The target is the DH domain of human pleckstrin homology domain-containing family G member 6: HQQEALWELLTTELIYVRKLKIMTDLLAAGLLNLQRVGLLMEVSAETLFGNVPSLIRTHRSFWDEVLGPTLEETRASGQPLDPIGLQSGFLTFGQRFHPYVQYCLRVKQTMAYAREQQETNPLFHAFVQWCEKHKRSGRQMLCDLLIKPHQRITKYPLLLHAVLKRSPEARAQEALNAMIEAVESFLRHINGQ

The starting binder was a 123-residue nanobody (VHH): EVQLVESGGGVVQPGRSLRLSCAASGFTFRYYAMHWVRQAPGKGLEWIGNIGVLGFTMYNPSLKSLVTISRDDSTNTLYLQMNSLRAEDTAIYYCAREGIGGSGSSIDDLDSWGKGTLVTVSS

The predicted pose of the binder on its target:
Amino acid sequence: HQQEALWELLTTELIYVRKLKIMTDLLAAGLLNLQRVGLLMEVSAETLFGNVPSLIRTHRSFWDEVLGPTLEETRASGQPLDPIGLQSGFLTFGQRFHPYVQYCLRVKQTMAYAREQQETNPLFHAFVQWCEKHKRSGRQMLCDLLIKPHQRITKYPLLLHAVLKRSPEARAQEALNAMIEAVESFLRHINGQ
Amino acid sequence: EVQLVESGGGVVQPGRSLRLSCAASGFTFRYYAMHWVRQAPGKGLEWIGNIGVLGFTMYNPSLKSLVTISRDDSTNTLYLQMNSLRAEDTAIYYCAREGIGGSGSSIDDLDSWGKGTLVTVSS
């Protein structure tokens, strides 16, 4: 059903933002705390995580201005989620998600730096393992997080198509197609440079 | 209907190279991250690696020097290049699609699988 697809968009957004928070609130914060006592001074937090705060701000604004109001309207009225309520946020996707241009351009270099540090710096390797939760398979936790923003922006067309497939109304279909095109245009921009 | 069809398997001598293909249909291929997974006889599933929508690859660390994943969105085809094959690389090789809600961190995130292609490395 359409509503299930809309709820999946909202719930996966929250799950994704939590991954961004792990990078800032656990990994970056933990690294900086160790550096205050003179450990891991050679590891650049700016290289690893410097672009992540701008992504968090992007998603805070996206929630506050687009997703949150849509959800609040449903809560207050008892009416189903309205996909047209998302239109203003997705039609401006390229402007709203602009910080992803720099992040995606640098992510290969950032991941290479992360792998080098994990392989050649025993204390950094131990730090990353110490931050691990839920018994993930070792050395891929940091790189798994670093690629999440790149992965997330490519999921929005899929999420919107799932809504579109369940939307019989012509007005909703037109709005969703425009939203999908705006996101795909941004993704082509990122991919093509 | 989502379909993933692997090809290129067969019997190959140790030390040789092999390229596997996966033809995708029934979905918009360019929207999905794609994975390769293998299963040796009597063993569990082993994740080989993935390639994202924008072409970025990640590999199982134990295999990263031996394999290369690529994709061609114009032909809806995923590729796995394997080099310097050894007997331990004998396995069924699966092409898999990452689900819409998946994070790509677990085999459980893969929502559609091919039937696999058998690679046998034998002299």

The site is almost entirely helical. It includes the target's stretch from Cys143 to Ala162, flanked by Glu8 and Thr12, by Lys108 and Met111, and by Glu184 and Asn191. Numbering is sequential along each chain and follows no antibody scheme. All structures were computed, as was each verdict on whether binding rose, fell or held; nothing was measured. Each step mutated the incumbent, the best design up to that point.

## Step 1: positions 100 and 101

The pair p.Ile100Val + p.Gly101Tyr gave a large predicted gain and became the incumbent. The starting nanobody could not be placed reliably on the target, but now CDR3 had a defined seat. Val100 made a backbone hydrogen bond to target Lys155 and lay against Leu158 and Leu159, while the Tyr101 ring covered target Glu8, Thr12 and Leu159. Burying those leucines probably helped, though the two mutations cannot be credited separately.

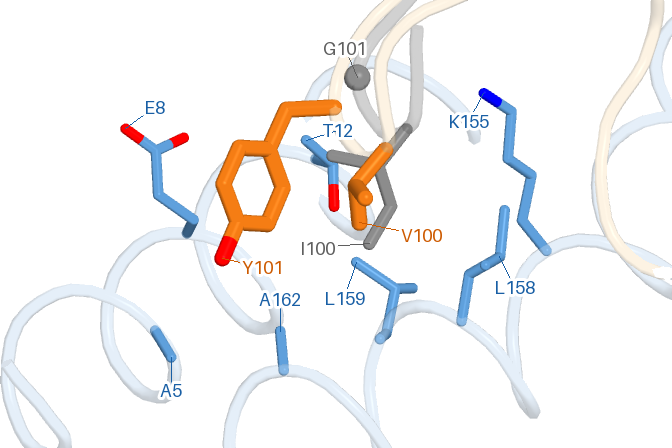
The mutations p.Ile100Val + p.Gly101Tyr near target Glu8, Thr12, Lys155, Leu158 and Leu159, with old side chains gray, new ones orange and target residues blue. Throughout, dashed lines are the polar contacts of just the one model drawn; only those that persist from model to model count as bonds in the text.

## Step 2: positions 31, 100 and 105

With p.Tyr31Arg + p.Val100Pro + p.Ser105Gly, the design ranked slightly better, and all three were carried forward. In CDR1, Tyr31 had hydrogen-bonded to target His161 and Glu184; arginine replaced these bonds with a salt bridge to Glu184 and stayed against Leu158. Pro100 retained only target Leu158, and Gly105 gave up the serine's hydrogen bonds to target Arg139, Asp144 and Lys148. Framework Lys64 also lost its salt bridge to target Glu119. The new charge pair may have offset these losses, but the contacts alone do not explain a net gain.

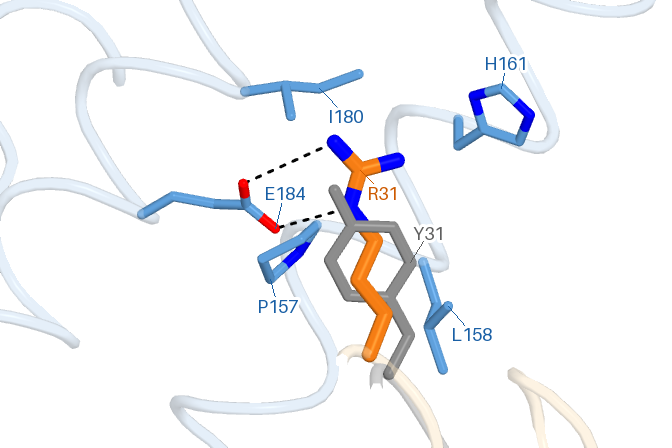
The mutation p.Tyr31Arg beside target Leu158, His161 and Glu184.

## Step 3: positions 54 and 58

The CDR2 pair p.Leu54Thr + p.Met58Ile ranked far worse and was dropped. Leu54 had rested on target His150, Thr154 and Asn191, and Met58 on target Met111; the variant had no dependable pose. Both replacements are shorter and β-branched, so they may have lacked the reach these surfaces need.

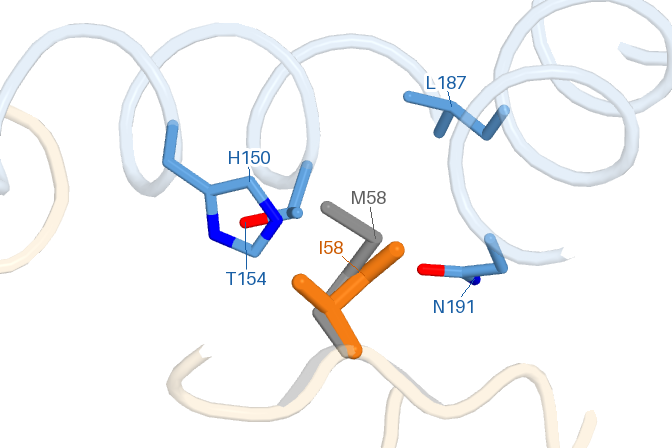
The mutation p.Met58Ile, with the old binder overlaid on the new pose and target His150, Thr154, Leu187 and Asn191 drawn.

## Step 4: positions 31, 100 and 101

For p.Arg31Tyr + p.Pro100Val + p.Tyr101Leu, the predicted effect was strongly negative, and the incumbent stood. Tyr31 recovered its hydrogen bonds to target His161 and Glu184, but the salt bridges from binder positions 30 and 31 to Glu184 disappeared. Val100 only grazed the target, and Leu101 reached target Glu8 but not Leu159. Loosening CDR1 and CDR3 together could account for the size of the loss.

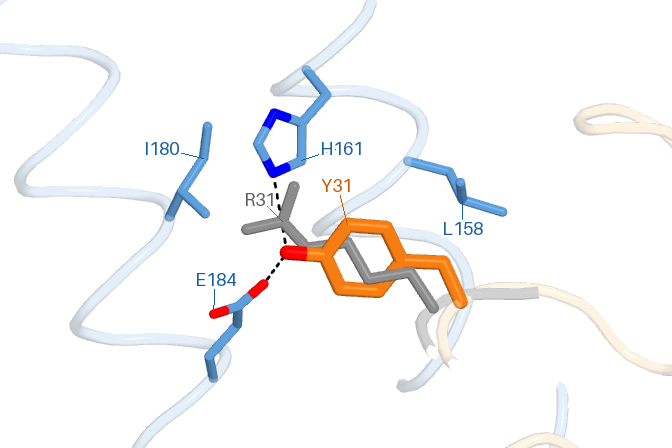
The mutation p.Arg31Tyr with target Leu158, His161, Ile180 and Glu184.

## Step 5: positions 100 and 101

The combination p.Pro100Ile + p.Tyr101Gly was a large predicted loss and was not kept. Ile100 touched target Glu8 as well as Leu158, but Gly101 offered only a backbone hydrogen bond to Glu8, and neither residue covered target Leu159. New contacts from binder His35, Trp47 and Met58 did not compensate. This was the starting pair of residues again, and I suspect the missing ring, although it was not tested alone.

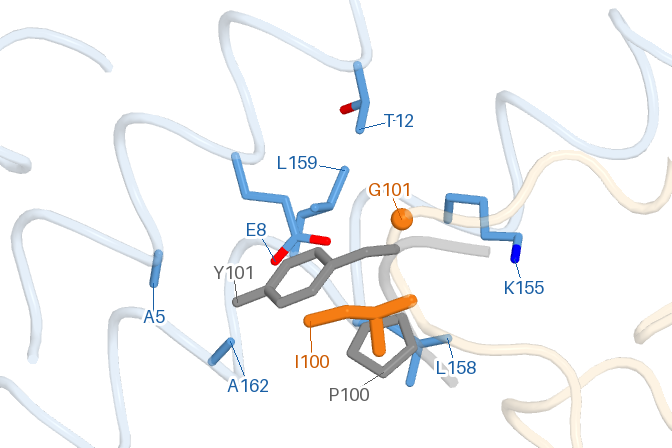
The mutations p.Pro100Ile + p.Tyr101Gly near target Glu8, Thr12, Leu158 and Leu159.

## Step 6: positions 35 and 56

Introducing p.His35Asp + p.Phe56Asp was predicted to be strongly deleterious, so the incumbent remained. His35 had no stable target partner, whereas Phe56 had lain against target Lys108, Met111 and Ile147. The variant could not be positioned with confidence. A short carboxylate is costly to bury on such a largely nonpolar patch, and Asp35 may also have disturbed the nanobody itself.

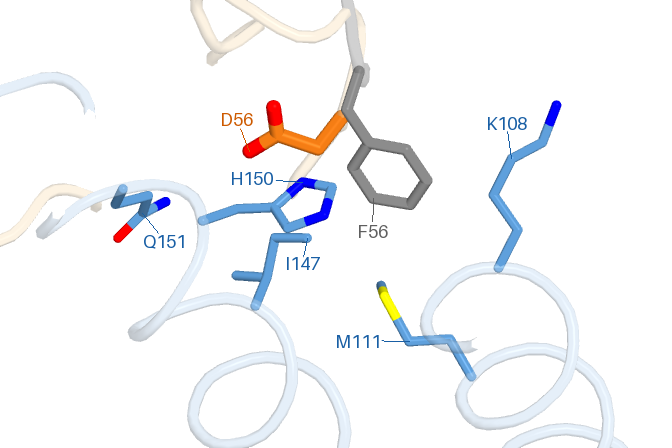
The mutation p.Phe56Asp among target Lys108, Met111, Ile147 and His150.

## Step 7: positions 30, 53 and 98

The variant p.Arg30Ser + p.Val53Pro + p.Glu98Asp ranked worse and was set aside. Ser30 could not replace the arginine's salt bridge to target Glu184. Pro53 still met target Thr154 and Asp98 still paired with target Lys155, but the binder's Gly102 backbone lost its hydrogen bond to that lysine. These polar losses plausibly outweighed new contacts with target Gly138, Arg139 and Lys148.

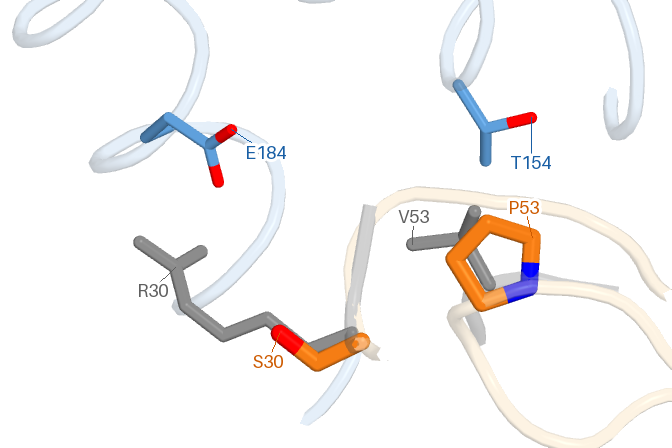
The mutations p.Arg30Ser + p.Val53Pro with target Thr154 and Glu184.

## Step 8: positions 56 and 101

Making p.Phe56Leu + p.Tyr101Leu produced a slight predicted loss, leaving the incumbent in place. Leu56 kept target Lys108 and Ile147 and exchanged Met111 for His150, so the patch stayed covered. Leu101 again held target Glu8 but missed Leu159. The mild penalty suggests that Leu101 was not the whole explanation for step 4.

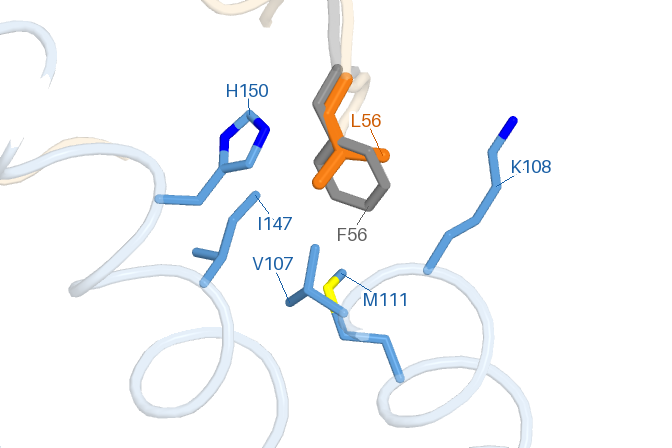
The mutation p.Phe56Leu beside target Lys108, Met111, Ile147 and His150.

## Step 9: positions 56 and 100

The pair p.Phe56Leu + p.Pro100Val ranked slightly better and took over as the incumbent. Leu56 made the same exchange of target Met111 for His150. Val100 regained the backbone hydrogen bond to target Lys155 and added Leu159 to Leu158, while Tyr101 reached target Thr12 again. Proline restricts the backbone and lacks an amide hydrogen, so valine may have let the loop settle. Its poorer contact beside Leu101 in step 4 suggests that this depends on its neighbours.

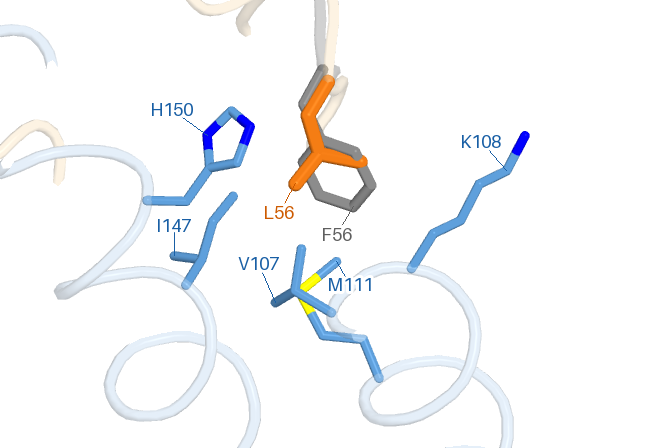
The mutation p.Phe56Leu with target Val107, Lys108, Met111, Ile147 and His150.

## Step 10: positions 32 and 56

The mutations p.Tyr32Met + p.Leu56Glu had a strongly negative predicted effect and were discarded. Met32 touched target Leu158, as the tyrosine had. Glu56 stayed on target Ile147 and His150, even hydrogen-bonding to the histidine, but left Lys108, and binder Tyr101 slipped off target Thr12. As in step 6, the cost of desolvating an acid at position 56 is a reasonable suspect, though a second mutation was present each time.

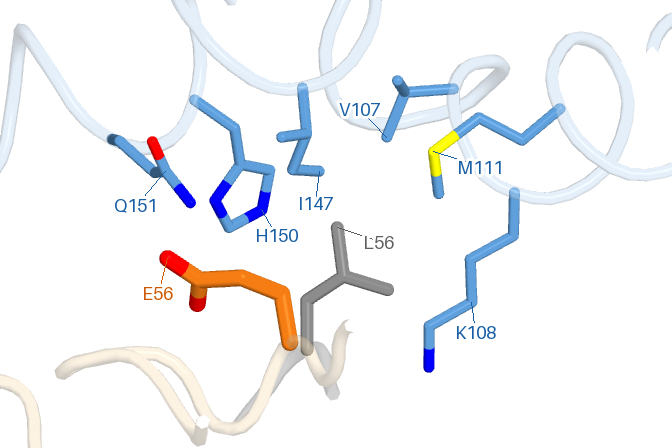
The mutation p.Leu56Glu near target Lys108, Ile147, His150 and Gln151.

## Step 11: positions 56 and 100

With p.Leu56Phe + p.Val100Trp, the design ranked far worse than the incumbent, which stayed. Trp100 spread beyond the target leucines onto Ala5, Glu8 and Ala162 but lost the backbone hydrogen bond to Lys155, and Tyr101 came away from target Thr12 and Leu159. Phe56 touched target Val107 in place of Ile147. Since earlier incumbents had carried Phe56, the likelier cause is the bulky indole unseating CDR3, despite its wider footprint.

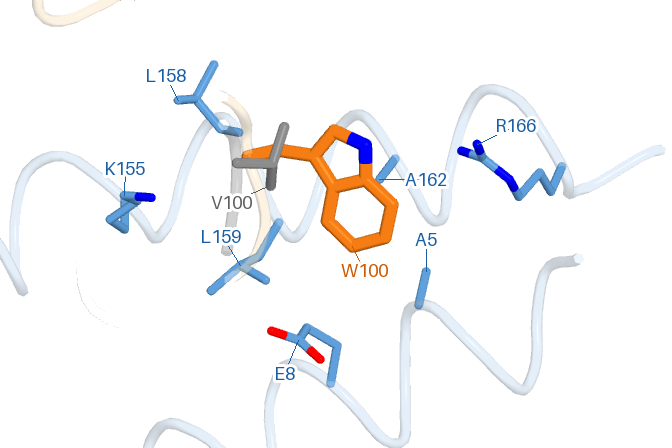
The mutation p.Val100Trp among target Ala5, Glu8, Lys155, Leu158, Leu159 and Ala162.

## Step 12: positions 32 and 98

The pair p.Tyr32Leu + p.Glu98Gln was predicted to be highly deleterious and went no further. Tyr32 had leaned on target Leu158 and Glu98 had formed a salt bridge with target Lys155; afterwards there was no trustworthy pose. Glutamine keeps roughly the shape of glutamate without its charge, which points to the salt bridge, but losing the ring at position 32 may have mattered too.

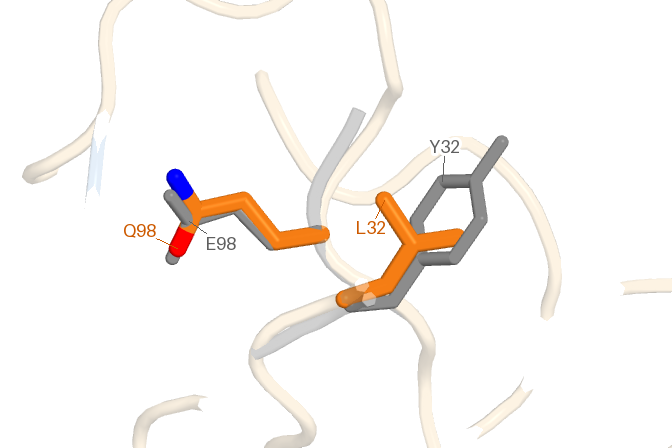
The mutations p.Tyr32Leu + p.Glu98Gln, with the old binder overlaid on the new pose and no target residue near enough to draw.

## Step 13: positions 54, 99 and 102

Combining p.Leu54His + p.Gly99Tyr + p.Gly102Glu brought a large predicted loss, and none was retained. The backbones of both glycines had hydrogen-bonded to target Lys155, and Leu54 had covered target His150, Thr154 and Asn191. The variant's placement was too uncertain to interpret. Added side chains may have distorted the loop around the lysine, or the more polar histidine may have suited the leucine's seat poorly.

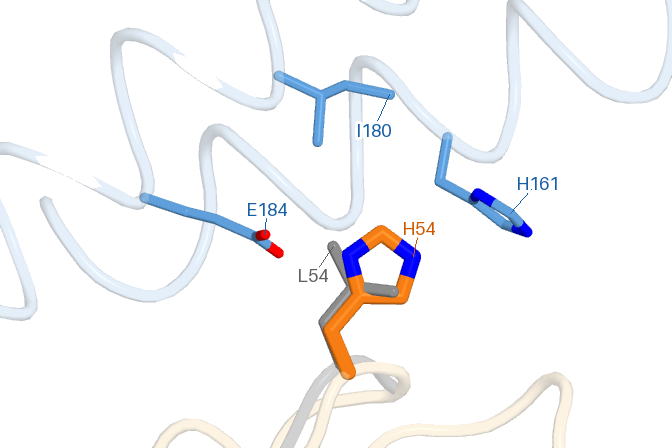
The mutation p.Leu54His, with the old binder superposed on the new pose and target His161, Ile180 and Glu184 drawn.

## Step 14: positions 99 and 103

The variant p.Gly99Glu + p.Ser103Gln was predicted to be about neutral and did not replace the incumbent. Glu99 preserved the backbone hydrogen bond to target Lys155, so that bond does not require glycine. Where Ser103 had only brushed target Lys148 and Gln151, Gln103 hydrogen-bonded to target Lys19 and, through backbone, to Lys148. Such bonds may gain little over those the same groups make with water.

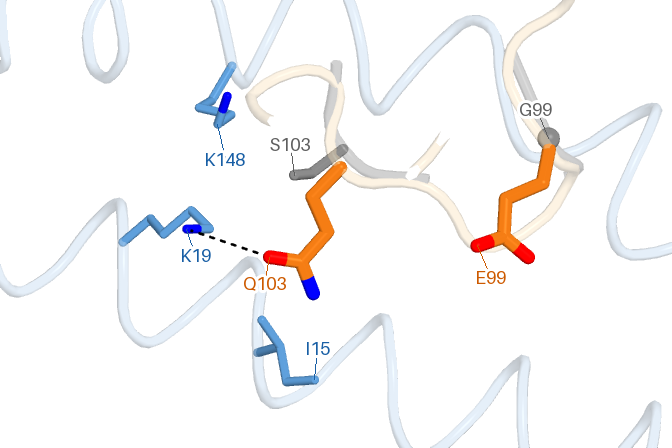
The mutations p.Gly99Glu + p.Ser103Gln with target Ile15, Lys19 and Lys148.

## Step 15: positions 50, 58 and 100

The set p.Asn50Glu + p.Met58Trp + p.Val100Asp ranked far worse and was rejected. Asn50 had scarcely reached target Gln151, but Met58 had fitted against target Met111, Cys143 and Ile147, and Val100 against target Leu158 and Leu159. No reliable pose remained. An aspartate facing leucines, an oversized residue at 58 and a new charge at 50 could each have contributed.

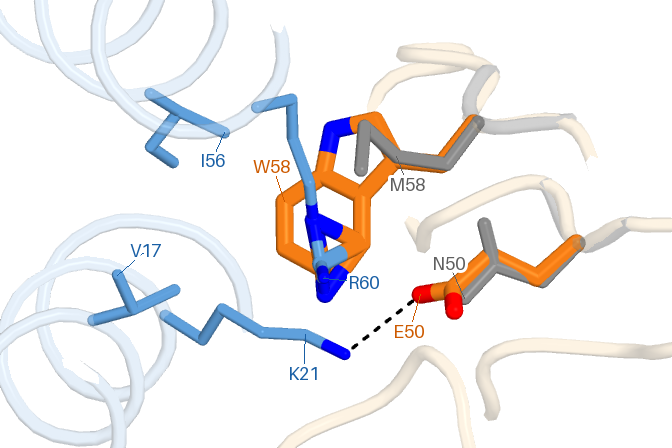
The mutations p.Asn50Glu + p.Met58Trp, with the old binder overlaid on the new pose and target Val17, Lys21, Ile56 and Arg60 drawn.

## Step 16: positions 58, 101 and 109

For p.Met58Ile + p.Tyr101Gly + p.Asp109Tyr, the predicted loss was large, and the incumbent held. Ile58 kept target Ile147 but lost Met111 and Cys143. Gly101 left target Thr12 and Leu159 and only skimmed Glu8, and Val100 lost its backbone hydrogen bond to target Lys155. Binder position 109 made no lasting contact with either side chain. Thinner packing in both CDR2 and CDR3 is the simplest reading.

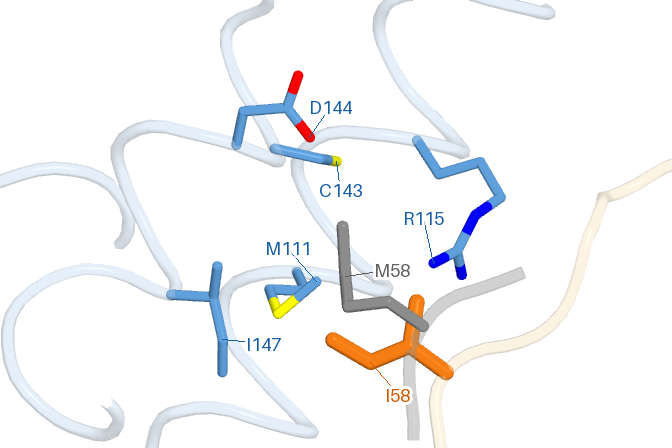
The mutation p.Met58Ile near target Met111, Cys143 and Ile147.

## The resulting design

The best design overall came from step 9: EVQLVESGGGVVQPGRSLRLSCAASGFTFRRYAMHWVRQAPGKGLEWIGNIGVLGLTMYNPSLKSLVTISRDDSTNTLYLQMNSLRAEDTAIYYCAREGVYGSGGSIDDLDSWGKGTLVTVSS

It ranked far better than the start, from which it differed by p.Tyr31Arg + p.Phe56Leu + p.Ile100Val + p.Gly101Tyr + p.Ser105Gly, and its interface was predicted with confidence.

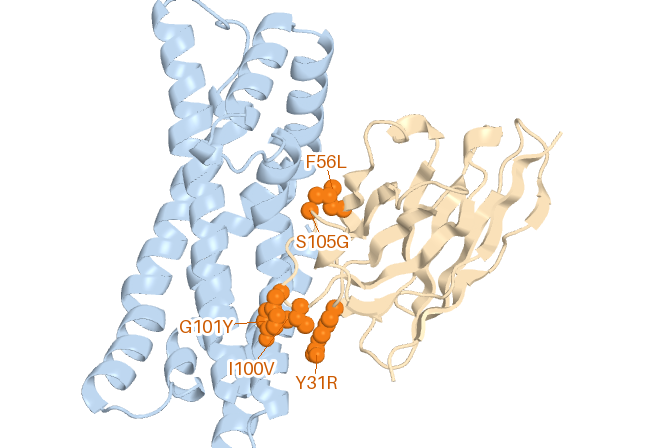
The whole final complex, with the target pale blue, the binder pale orange and the side chains that differ from the start as orange spheres.

## What the target wants

Because mutations always came in groups, preferences at single positions are inferences. In CDR3, the predictions favor a loop that holds target Lys155 through an acid at position 98 and backbone hydrogen bonds from 99, 100 and 102. Alongside it, they favor a compact nonpolar residue at 100, valine or proline, on target Leu158, and tyrosine at 101 across target Glu8, Thr12 and Leu159.

In CDR1, they favor arginines at 30 and 31 facing target Glu184, with Tyr32 on target Leu158. In CDR2, the preference is hydrophobic: Val53 and Leu54 by target Thr154, leucine or phenylalanine at 56 against target Lys108 and Ile147, and a flexible methionine at 58 reaching target Met111.

The predictions argue against acids at 56 or 100, tryptophan at 100, glycine at 101, isoleucine or tryptophan at 58, polar replacements at 54, and removing the charge at 30 or 98. Extra contacts at the rim brought no evident predicted benefit, and did not rescue variants that had loosened the central ones.